The starting design was an antibody Fv that sat across the strands and adjoining loops of a cupin domain-containing protein.

Target sequence: MSIARLYTGDDGQSHIEEMSADSHPELASLQSTTGIVFRTFEPGYFSDWHTAPRRQFVITLEGEVEIGLGDGTLHRFGPGHAMLAEDLSGKGHTTRAVGDKPRVTATVPLSG

Starting VH and VL sequences: VH: QVQLVQSGAEVKKPGASVKVSCKASGYSSTIYEVNWMRQAPGQGLEWMGWIRDYKGKTTYADKFQGRVTFTLDTSISTAYMELSRLRSDDTAVYYCARPLSEETGFALDYWGQGTLVTVSS VL: DVVMTQSPLSLPVTLGQPASISCRSSQSLFSGGFPVERHWYLQKPGQSPQLLIYLDALRFSGVPDRFSGSGSGTDFTLKISRVEAEDVGVYYCMQKSRNTITFGQGTKLEIK

Numbering is sequential along each chain, and binder residues are marked VH or VL. CDR-H1 lay along target G44 to W49, CDR-H3 reached target R39, H50 and T95, and VL covered target V37 to E42. Every structure and effect described here came from computational prediction, and none was confirmed by experiment. Each candidate was compared with the parent sequence, the best design at that point, and edits were carried forward only where stated.

The first candidate carried VL P35→T, replacing a proline that rested on target T40. Predicted binding was essentially unchanged. Threonine met target F38 and hydrogen-bonded to its backbone, but VL and VH changes may have cancelled, since VH L100 lost its backbone bond to target S47.

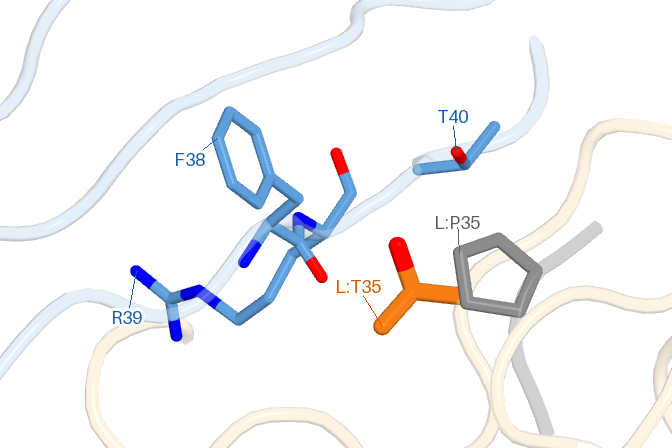
VL P35→T beside target F38, R39 and T40, with the old side chain gray, the new one orange and target residues blue. Here and below, any dashes link polar atoms that lie close in one sampled model; a bond that most other predictions lack is treated as absent in the text.

VH E103→R replaced a glutamate that lay against target P53 and bonded through its backbone to target R39. The candidate underperformed in silico. It could not be placed reliably, although repulsion near target R39 and R54 was a plausible cause.

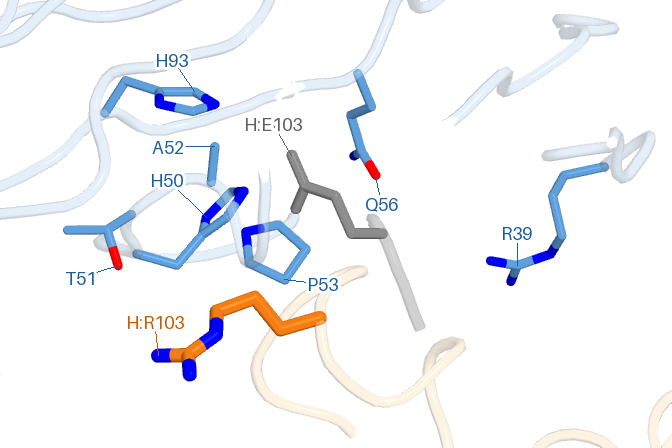
VH E103→R near target R39, P53 and Q56.

VL P35→V and VL L58→Q together altered the proline on target T40 and a leucine that grazed target R54. The pair was predicted to weaken binding. Valine only brushed target F38 and T40, glutamine made no lasting contact, and CDR-H3 lost hydrogen bonds to target S47 and T95. These losses probably mattered, but neither edit could be blamed alone.

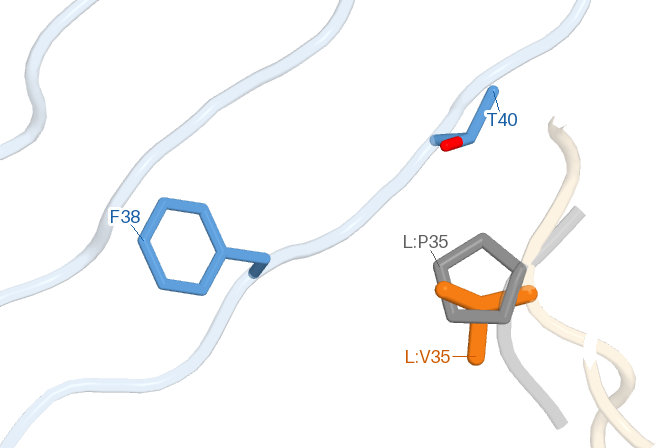
VL P35→V with target F38 and T40.

VL R98→K exchanged an arginine that lay against target E42 and formed a salt bridge with it. The predicted effect was neutral. Lysine kept the bridge, suggesting that either positive side chain could serve.

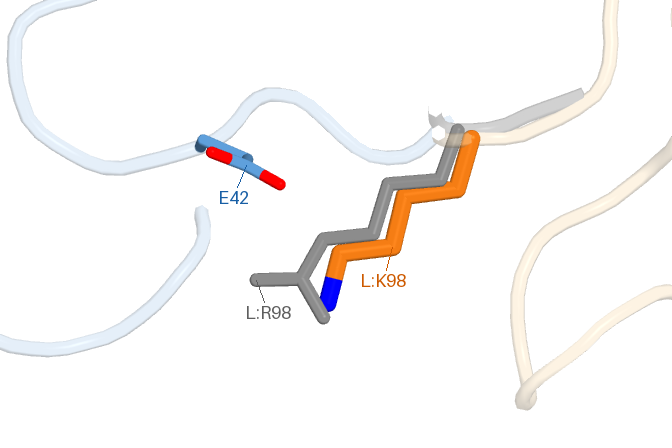
VL R98→K with target E42.

VL F34→T removed a ring that contacted target T40, E42 and P102. This candidate roughly matched the parent sequence in silico. Threonine scarcely reached target T40, and the VL R98 salt bridge disappeared. New CDR-H3 contacts with target H50 and S47 may have compensated.

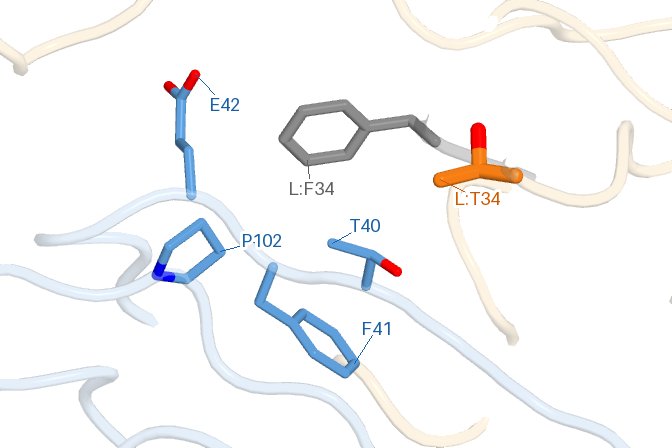
VL F34→T among target T40, E42 and P102.

VH S29→G was combined with VL Y54→W. The serine's backbone had hydrogen-bonded to target D48, and the framework tyrosine to target R54. Together the edits were predicted to impair binding. Glycine merely skirted target D48, as tryptophan did target R39, so the loss of either bond, or both, was the likely cost.

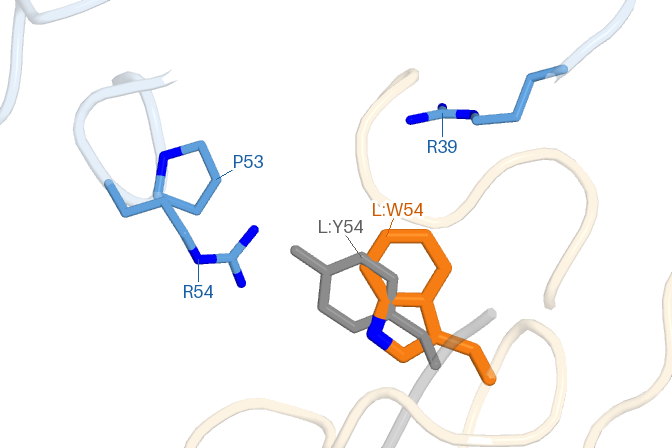
VL Y54→W near target R39, P53 and R54.

VH Y54→I and VL L58→H replaced a tyrosine resting on target G44 and the leucine at the edge of target R54. The predicted effect was strongly negative. No dependable arrangement emerged, so contacts could neither explain the drop nor assign it to one edit.

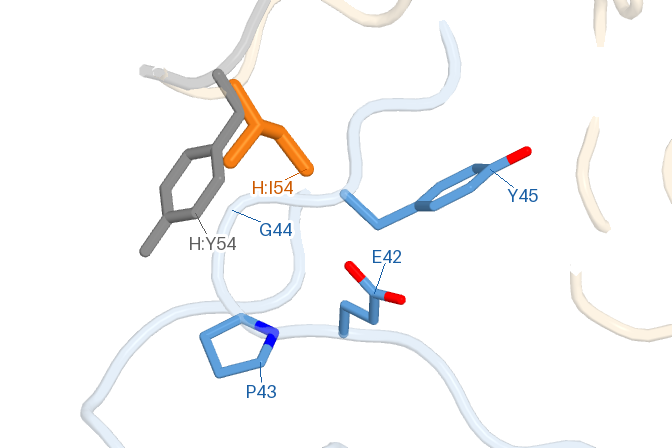
VH Y54→I beside target E42 to Y45.

VH Y32→S shortened a side chain that spanned target G44, Y45 and F46. The edit was predicted to destabilize the complex. Serine touched target F46 and bonded to its backbone, while VH T30 lost its backbone bond to target D48. The new bond apparently could not replace the ring's broad coverage.

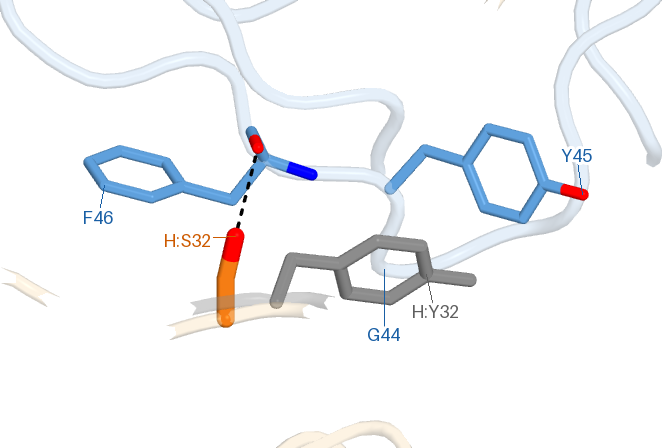
VH Y32→S with target G44, Y45 and F46.

VH Y32→N put an amide in place of the same ring over target G44 to F46. It underperformed in silico. Its placement was uncertain, but the result was consistent with a need for a large aromatic surface.

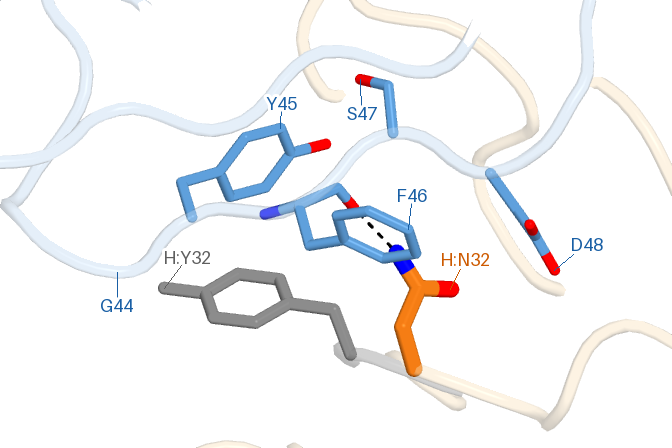
VH Y32→N alongside target G44 to D48.

VH E103→D shortened the acidic residue beside target R39 and P53 by one methylene. It was predicted to strengthen binding and entered the parent sequence. Aspartate kept both contacts and added a hydrogen bond to target Q56, although VH L100 lost its bond to target S47. The shorter chain probably positioned the same charge better.

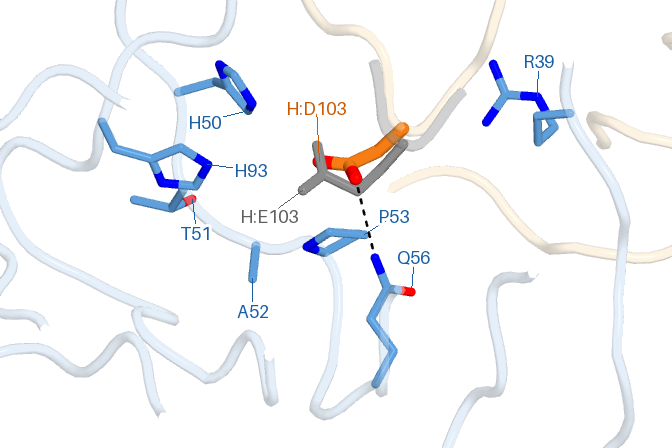
VH E103→D near target R39, P53 and Q56.

VH L100→H and VL L58→Q changed two loosely engaged leucines, the former near target S47 to W49 and the latter near target R54. The predicted effect was negative. Histidine formed a backbone-to-backbone bond with target D48, while glutamine found no steady partner. CDR-H1 lost contacts with target W49 and K91, which may have outweighed the gains. Both candidates containing VL L58→Q had underperformed, but neither isolated it.

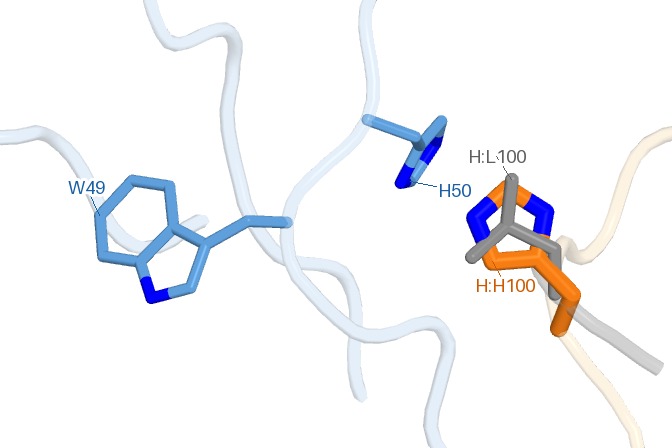
VH L100→H with target W49 and H50.

VH S28→G was paired with VL P35→T. The serine had touched target W49 and bonded to its backbone, while the proline now only skimmed target F38 and T40. This candidate outperformed the parent sequence in silico, and both edits were kept. Glycine made little contact, but threonine lay against target F38 and R39 and hydrogen-bonded to target T40 and the F38 backbone. VH D103 also gained a bond to target H50. Threonine's hydroxyl plausibly suited this strand, yet that edit had been neutral alone, so any benefit may have depended on VH G28 or D103.

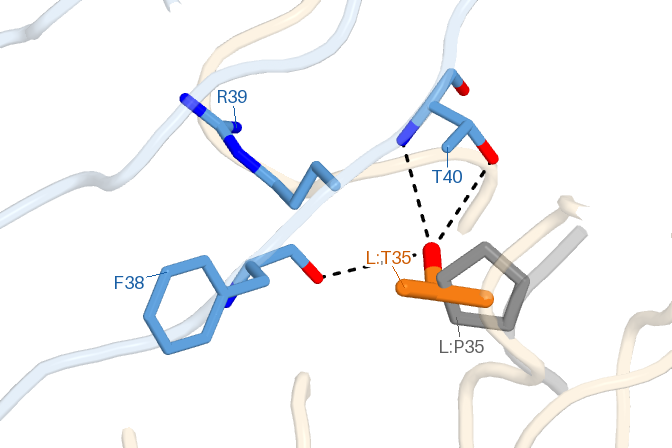
VL P35→T beside target F38, R39 and T40.

VH T30→I replaced a threonine that touched target F46 and D48 and bonded to the latter through both backbone and side chain. Binding was predicted to weaken. Isoleucine preserved the packing and the backbone bond, pointing to the missing hydroxyl as the likely cause.

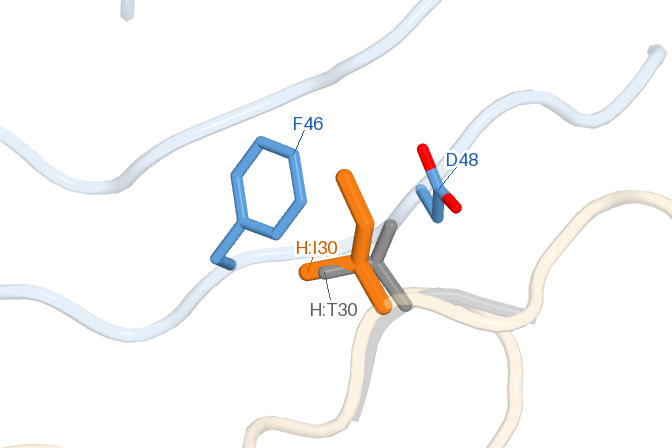
VH T30→I with target F46 and D48.

VH Y32→D substituted a carboxylate for the ring covering target G44 to F46. It was predicted to impair binding severely. Aspartate retained contact with target F46 and formed a salt bridge with target R96. Lost aromatic packing, perhaps compounded by the cost of stripping water from a charge, seemed to outweigh that bridge.

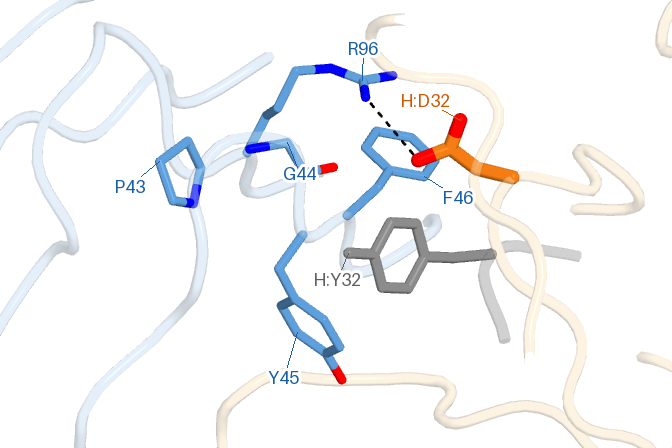
VH Y32→D near target G44, Y45, F46 and R96.

VH F106→Y added a hydroxyl to a ring resting on target Y45. The edit was predicted to stabilize the complex greatly and was retained. Tyrosine contacted target F41 as well as Y45 and hydrogen-bonded to the target E42 backbone. VH L100 regained its bond to target S47 and VH D103 formed a salt bridge with target R54, while CDR-H3 contacts with target H50 and the VL T35 bond to target F38 were lost. The hydroxyl probably anchored the loop without sacrificing ring packing.

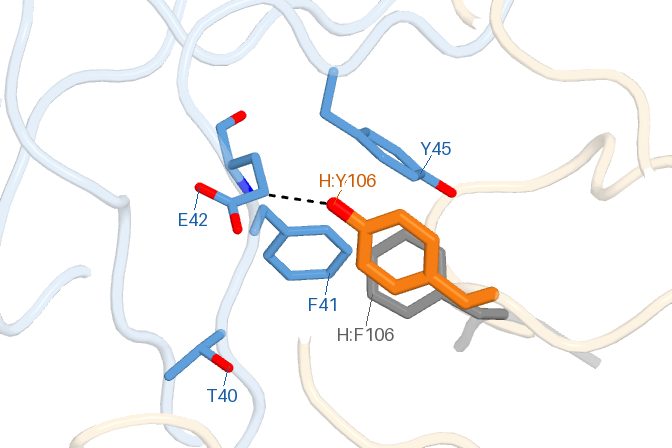
VH F106→Y among target F41, E42 and Y45.

The best design overall combined VH S28→G, VH E103→D, VH F106→Y and VL P35→T. It far outperformed the starting design in silico, and its interface was predicted with confidence.

Final VH and VL sequences: VH: QVQLVQSGAEVKKPGASVKVSCKASGYGSTIYEVNWMRQAPGQGLEWMGWIRDYKGKTTYADKFQGRVTFTLDTSISTAYMELSRLRSDDTAVYYCARPLSEDTGYALDYWGQGTLVTVSS VL: DVVMTQSPLSLPVTLGQPASISCRSSQSLFSGGFTVERHWYLQKPGQSPQLLIYLDALRFSGVPDRFSGSGSGTDFTLKISRVEAEDVGVYYCMQKSRNTITFGQGTKLEIK

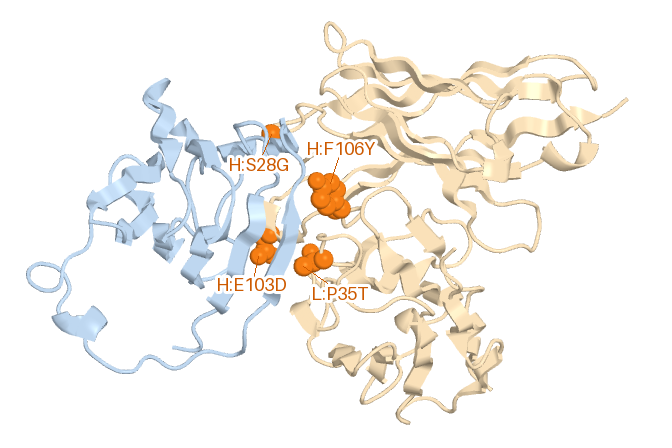
The whole final complex, with the target pale blue, the binder pale orange and side chains differing from the start as orange spheres.

The predictions favored aromatic side chains around target F41 to F46, especially tyrosine at VH 32 for broad coverage and at VH 106 for packing combined with a bond to the target backbone. They favored a short acid at VH 103 facing target R54 and Q56, and a hydroxyl at VH 30 for target D48. Threonine at VL 35 was favored in the company of VH G28 and D103. VH E102, never edited, held a central place against target F41, T95 and R103, whereas VL 98 accepted either arginine or lysine and VL 34 tolerated threonine.

The edits to avoid were small polar or acidic residues at VH 32, arginine at VH 103 and isoleucine at VH 30. Replacing VH Y54 or VL Y54 was also disfavored, though only as part of paired edits. Overall, the modelled target responded best to modest edits that preserved existing packing while adding a well-placed hydrogen bond.